Interviewer: A tryptophan on a helix, close to the protein's opening strand, is the landmark of this site. The target is a MobA/VirD2-like nuclease domain-containing protein from Nostocaceae: MRMIIEESAIESFSILEEIAWNRKTCSVSFLDIHAETSEIIASFQALSYRRPKLKKVGIYTIITLKNLHQPLTEESCQQILNQYVHGIGWDDLQSISFWEITPDSLHLHIIFNRVTPTGKLIDLACLGADWKQYELLQRCCSQVVQKSLSQWDQGKLNSSSRVGIQISV

The starting design is a 74-residue minibinder: MSELIERAREEGNTVVEARNLSTGDRTLIVFDENGKKRMAVLRNPGRQPELIVVEDDEPTSEPISEEEAEELFR

Folding the sequences together gives this model.
């Protein structure tokens, strides 16, 4: 199995028009899953305007799994997303995600608001600063892929600390 | 160098490629079957690529060429 994680800071939530095109919404956080794309963009913008001078308003993450032996279920993809986002300490951010599932791959697209629901700001210096992020990603994906194949032990994956990814370099 | 990636594939090891699209930084990480880091390659724009190898939990780092790094990322 090969995993690719791509991260970027975005200056506009209008990118959602392109990202949502022909993709299924996987989940939302602090958003209405039934809202139209334009309403989702407006919700992101409304929150980010609590920091009106901010240029980089969001974080765009793409997680790709390749060389899978069989297609993942939507439940497995949801588990990967939830466990990863929780493990990096961002499950309380306004976000939306989309997935594409093929016979041998998964593509997860995640947009996070950099402004938290309480008005705090996520520091971009945390992106890729700690290899624990990549260990967590590997662990989340491998455990869910193994569980999907065997349907065995559903042990607690995130029972450890809720440590954020922000560390000094 | 590419032999390490091919061996990881044969041994069922996991490969994570990380890309920061805002900075252009790229990292390749090979994990063993126990989920421990075995190898990493750092490619940061404007800096010489680095190869990190972990043996007995002891990381060692050495500079590598851009051609060597590109081969490992394939």
């Amino acid at each position: 199995m090969r995993m690719i994680i791509e991260e970027s800071a975005i200056e506009s939530f209008s990118i959602l028009e392109e990202i949502a095109w022909n993709r299924k919404t996987c989940s939302v956080s602090f958003l209405d899953i039934h809202a139209e794309t334009s309403e989702i963009i407006a919700s992101f913008q409304a929150l980010s305007y609590r920091r009106p001078k901010l240029k980089k308003v969001g974080i765009y993450t793409i997680i790709t799994l390749k060389n899978l032996h069989q297609p993942l279920t939507e439940e497995s993809c949801q588990q990967i997303l939830n466990q990863y986002v929780h493990g990096i300490g961002w499950d309380d951010l306004q976000s939306i995600s989309f997935w594409e599932i093929t016979p041998d791959s998964l593509h997860l697209h995640i947009i996070f608001n950099r402004v938290t629901p309480t008005g705090k700001l996520i520091d971009l210096a945390c992106l890729g600063a700690d290899w624990k992020q990549y260990e967590l990603l590997q662990r989340c994906c491998s455990q869910v892929v193994q569980k999907s194949l065997s349907q065995w032990d559903q042990g607690k994956l995130n029972s450890s600390s809720r440590v954020g990814i922000q560390i000094s370099v | 160098m590419s032999e390490l990636i091919e061996r990881a594939r044969e041994e069922g090891n996991t490969v994570v490629e990380a890309r920061n699209l805002s900075t252009g930084d790229r990292t390749l990480i090979v994990f063993d079957e126990n989920g421990k880091k075995r190898m990493a390659v750092l490619r940061n724009p404007g800096r010489q690529p680095e190869l990190i190898v972990v043996e007995d939990d002891e990381p060692t780092s050495e500079p590598i060429s851009e051609e060597e790094a590109e081969e490992l990322f394939r």

How do they meet?

Designer: The binder's first strand pairs with the target's backbone at Met3, Ile5 and Glu7, while its other strands cover the helix bearing Trp131, Tyr134, Glu135 and Gln138. Every structure and effect on binding here is a computed estimate, plausible but unmeasured. We compare each mutant with the template, the best design so far.

Interviewer: What does I29V do in the binder's second strand?

Designer: Predicted affinity is essentially unchanged, so the template stays. Ile29 rests against the target's Trp131 and Tyr134, whereas the shorter valine only grazes Tyr134. Binder Thr27 now meets that tyrosine, which may compensate.

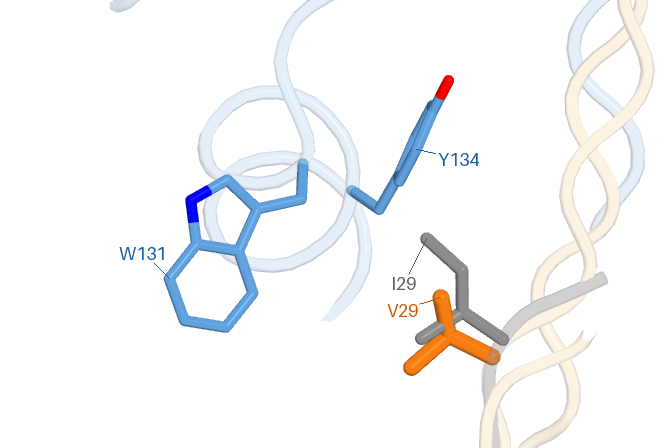
I29V beside target Trp131 and Tyr134, with the old side chain gray, the new one orange and target residues blue. Dashes in these pictures mark polar contacts in a single prediction; some don't hold up in repeat predictions, and the text doesn't count them.

Interviewer: And T14D/N20A/I29L?

Designer: That mutant is predicted to bind far more weakly. In the template, Thr14 touches the target's Met3 and Gln138, Asn20 brushes Glu7 and Leu127, and Ile29 meets the helix's aromatic rings. The mutant cannot be placed reliably, so contacts cannot tell us which substitution is responsible.

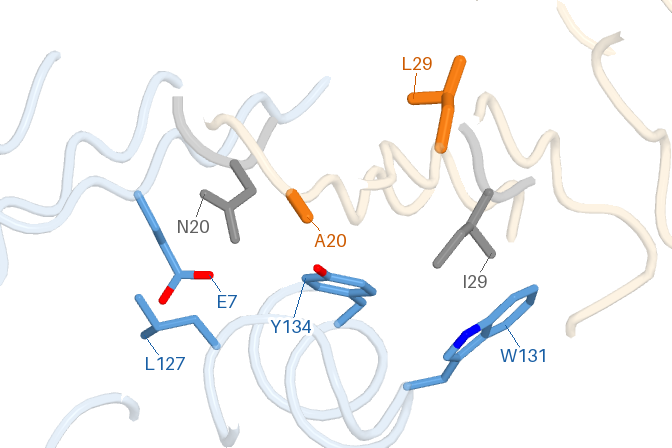
I29L and N20A laid onto the template's pose, near target Glu7, Leu127, Trp131 and Tyr134.

Interviewer: How does V16Y/R19V/L42F fare?

Designer: Predicted affinity decreases sharply, and the binder's placement becomes uncertain. Valine cannot keep Arg19's salt bridge to target Glu6. Val16 and Leu42, which lie against the target's Met3 and Trp131 respectively, both become bulky aromatics. Crowding and lost charge pairing are both possible causes.

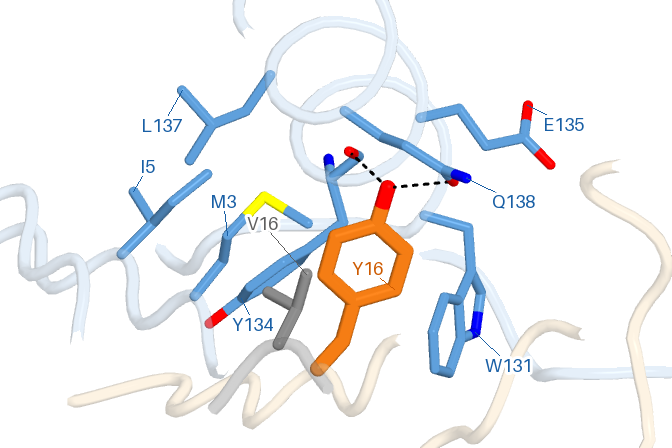
V16Y among target Met3, Ile5, Trp131, Tyr134, Glu135, Leu137 and Gln138.

Interviewer: What about R19H/G35S/L42M?

Designer: It is computed to be strongly unfavorable, with no dependable bound arrangement. Histidine is shorter than arginine and mostly neutral, so presumably a poorer partner for target Glu6. But the mutant also alters a loop glycine skimming target Gln138 and the leucine against Trp131, and I cannot separate these effects.

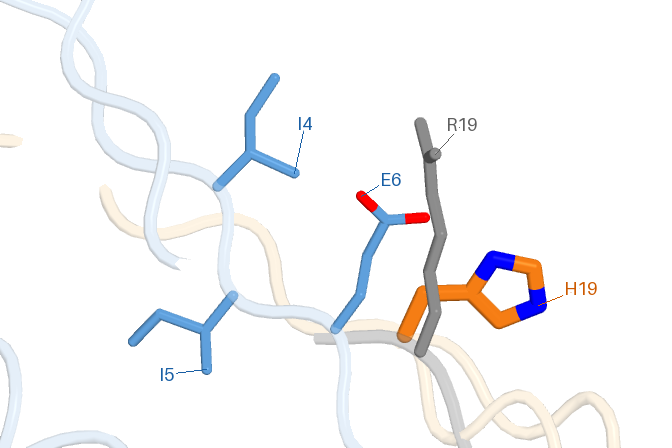
R19H beside target Ile4, Ile5 and Glu6.

Interviewer: What happens with N20H alone?

Designer: Predicted binding holds about level, and the template keeps asparagine. Where Asn20 only brushes the target's Glu7 and Leu127, the histidine ring settles against Leu127. Binder Thr14 also trades packing against target Gln138 for a hydrogen bond. A closer contact need not bring a net gain.

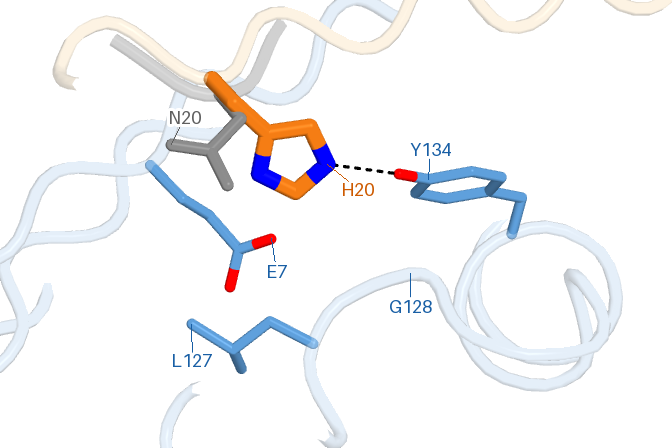
N20H near target Glu7, Leu127, Gly128 and Tyr134.

Interviewer: And F31I, in the second strand?

Designer: This substitution is predicted to weaken binding greatly. Phe31 lies across the target's Glu135 and Gln138, while isoleucine reaches only Gln138. Even polar side chains have carbon stems that a flat ring can cover, and a smaller, branched residue probably covers them less well.

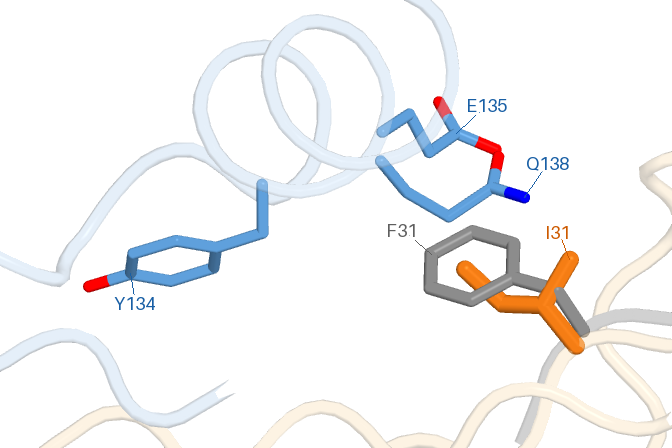
F31I facing target Tyr134, Glu135 and Gln138.

Interviewer: What comes of E17Q/R19M/K37S?

Designer: Predicted affinity decreases. The binder loses the salt bridges from Glu17 to target Arg2, from Arg19 to target Glu6, and from Lys37 to target Glu135. The strand pairing survives, Met19 still touches Glu6, and Ser37 makes a backbone hydrogen bond to Glu135. That suggests the charge pairs contribute as a group, although none is tested separately.

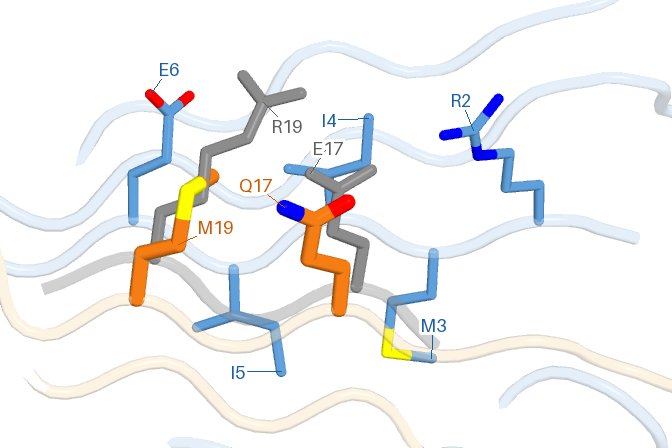
R19M and E17Q along the target strand from Arg2 to Glu6.

Interviewer: How about R19H/L21R/A40M?

Designer: This mutant is predicted to bind more weakly. His19 keeps its backbone hydrogen bonds but loses hold of target Glu6. Arg21 takes over that salt bridge, giving up leucine's packing against Glu6 and Glu7. Met40 touches target Trp131 as alanine does, while binder Ile29 loses that contact. The relocated bridge apparently cannot offset the other changes.

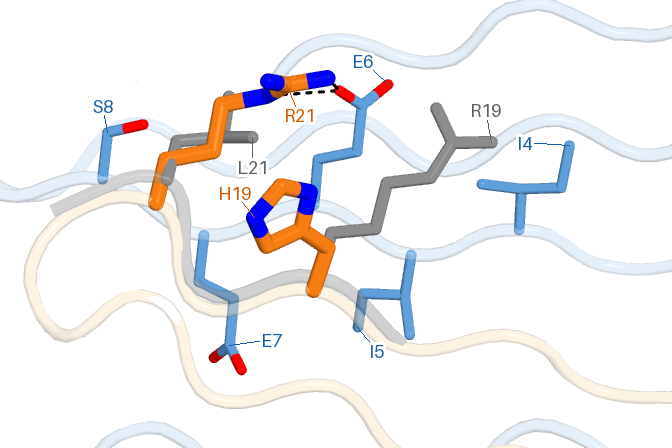
R19H and L21R along the target strand from Ile4 to Ser8.

Interviewer: What does F31H give?

Designer: A large decrease in predicted affinity. His31 hydrogen-bonds to target Gln138 and contacts Arg139, but leaves Glu135. Binder Lys37 also loses its Glu135 salt bridge and its Trp131 contact. Since isoleucine and histidine both let go of Glu135, I infer that phenylalanine's broad, nonpolar ring is what suits this spot.

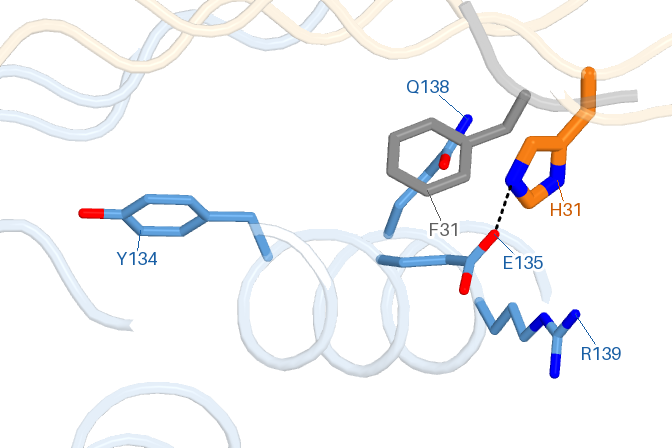
F31H beside target Tyr134, Glu135, Gln138 and Arg139.

Interviewer: And T14R/E17D/N20I?

Designer: The combination is computed to be highly unfavorable, and it yields no trustworthy complex. Arginine adds bulk and charge by the target's Met3 and Gln138, aspartate shortens the reach toward Arg2, and isoleucine removes a polar group near Glu7 and Leu127. Any of these could contribute.

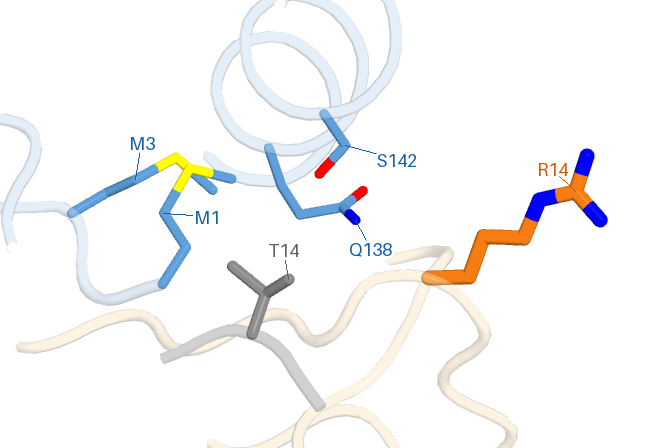
T14R laid onto the template's pose, near target Met1, Met3, Gln138 and Ser142.

Interviewer: Where does E17H/L42Y/F73M land?

Designer: It is predicted to bind much more weakly, and its position on the target is unresolved. It removes the acid paired with target Arg2 and puts a larger, more polar residue by Trp131. Binder Phe73 bonds to Arg2 through its backbone, so that side chain's role is especially unclear.

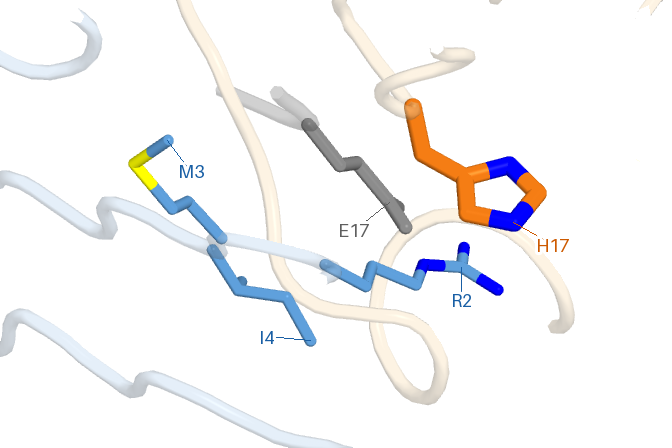
E17H laid onto the template's pose, beside target Arg2, Met3 and Ile4.

Interviewer: What about R9L/S22T/I29V?

Designer: Predicted affinity increases, and this mutant becomes the template. Arg9, in the binder's first helix, has no stable target contact, but Leu9 nestles against the target's Met1 and Arg2. Thr22 keeps serine's hydrogen bond to the backbone of target Ala9. Val29 touches Trp131, with binder Thr27 picking up Tyr134. The binder's Asn13 and Asn20 gain hydrogen bonds to the target backbone at Met1 and Leu127, while Phe73 loses its bond to Arg2.

Leucine is a tempting explanation, since it adds nonpolar contact and removes a positive charge near Arg2. I29V alone is neutral, but neither of the other substitutions is isolated.

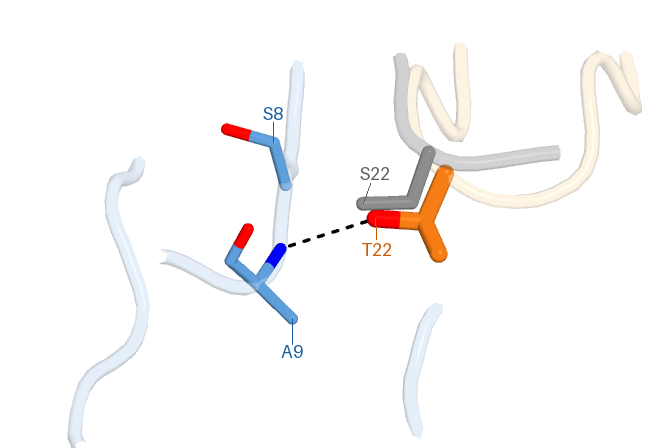
S22T next to target Ser8 and Ala9.

Interviewer: On that template, what does L9R/R19F/K37V do?

Designer: It is predicted to weaken binding. The restored Arg9 sits near the like-charged target Arg2, and the binder's Asn13 and Val15 lose backbone hydrogen bonds to target Met1. Phe19 lies against Ile4 and Glu6 but cannot form a salt bridge. Val37 loses lysine's bridge too, scarcely reaching Glu135 or Trp131. Poorer charge matching is a plausible common thread.

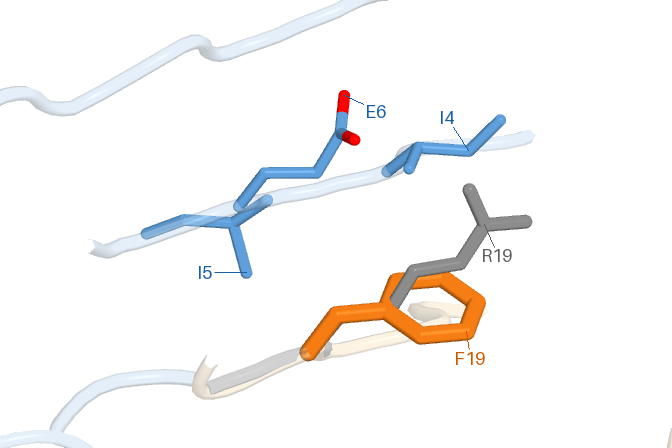
R19F beside target Ile4, Ile5 and Glu6.

Interviewer: And T14D by itself?

Designer: It is predicted to strengthen binding, and it joins the template. Thr14 rests against the target's Met1, Met3 and Gln138. Aspartate keeps the Met3 and Gln138 contacts and adds hydrogen bonds to Gln138 and the Met1 backbone. Its carboxylate is a good acceptor, and these bonds seem to outweigh those now lost from binder Asn13 and Asn20. The poor prediction for T14D/N20A/I29L therefore probably reflects the accompanying substitutions or the earlier template.

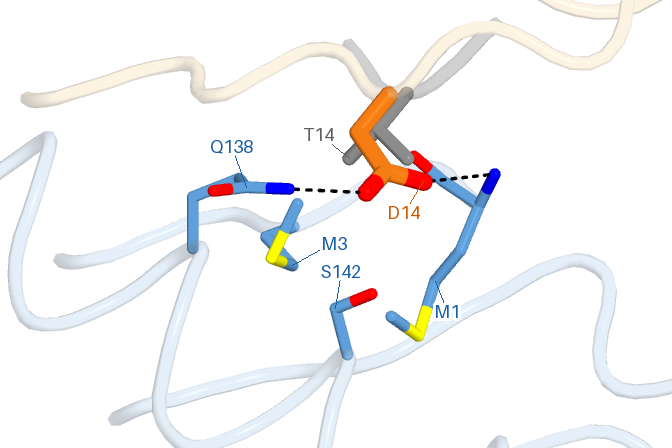
T14D among target Met1, Met3, Gln138 and Ser142.

Interviewer: How does V16H/N20Y/I52M compare?

Designer: It is predicted to bind far more weakly, so the template stands. There, Val16 sits against the target's Met3 and Tyr134, Asn20 skims Glu7 and Leu127, and Ile52, in the fourth strand, leans on Trp131. A polar histidine ring may fit poorly in valine's nonpolar niche, tyrosine adds bulk, and methionine is longer and more flexible than isoleucine. With no reliable complex for this mutant, the cause remains open.

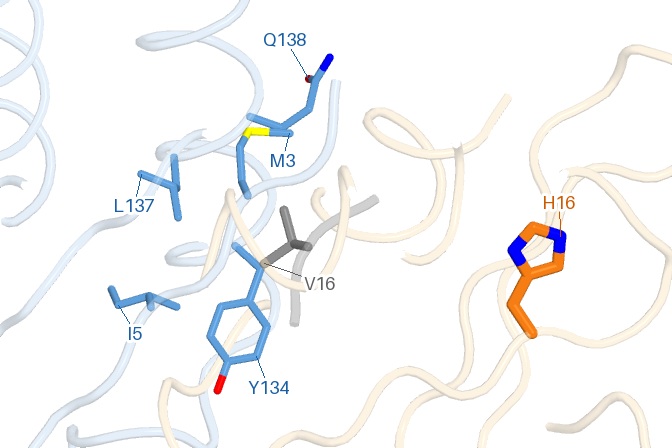
V16H laid onto the template's pose, among target Met3, Ile5, Tyr134, Leu137 and Gln138.

Interviewer: What does D57G change?

Designer: Predicted affinity stays about the same, so it is not adopted. Neither aspartate nor glycine makes a lasting contact with the target from this binder loop.

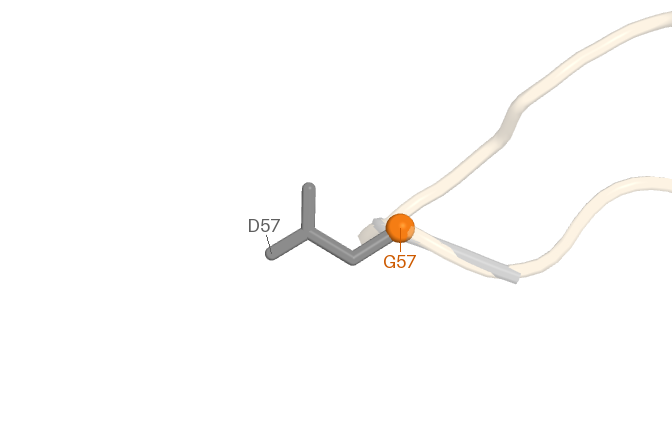
D57G, with no target residue near enough to be drawn.

Interviewer: Which design comes out best overall?

Designer: The one carrying R9L/T14D/S22T/I29V. It is predicted to bind far more tightly than the starting design, and its interface is modelled with confidence. Its sequence is: MSELIERALEEGNDVVEARNLTTGDRTLVVFDENGKKRMAVLRNPGRQPELIVVEDDEPTSEPISEEEAEELFR

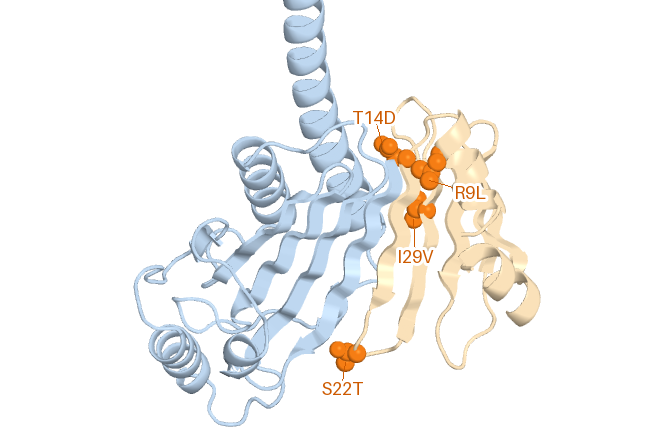
The whole final complex, with the target pale blue, the binder pale orange and the side chains of R9L/T14D/S22T/I29V as orange spheres.

Interviewer: So what does this target want from a binder?

Designer: The predictions favor a strand that pairs with the target's backbone from Met1 to Glu7, backed by matching charges: binder Glu17 for target Arg2, Arg19 for Glu6, and Lys37 for Glu135 on the helix. Single substitutions give the clearest guidance, supporting phenylalanine at binder position 31, across target Glu135 and Gln138, and aspartate at 14, hydrogen-bonded to Gln138 and the Met1 backbone. Leucine at 9 and threonine at 22 are favored only as part of a combination.

The target's aromatic rings are covered by small or medium, mostly nonpolar binder side chains: Ala40, Leu42 and Ile52 on Trp131, and Val16, Ala18, Thr27 and Val29 on Tyr134. The predictions argue against isoleucine or histidine at 31. More tentatively, since these substitutions come only in groups, they discourage removing the salt bridges, placing arginine at 9 or 14, and putting rings at 16 or 42.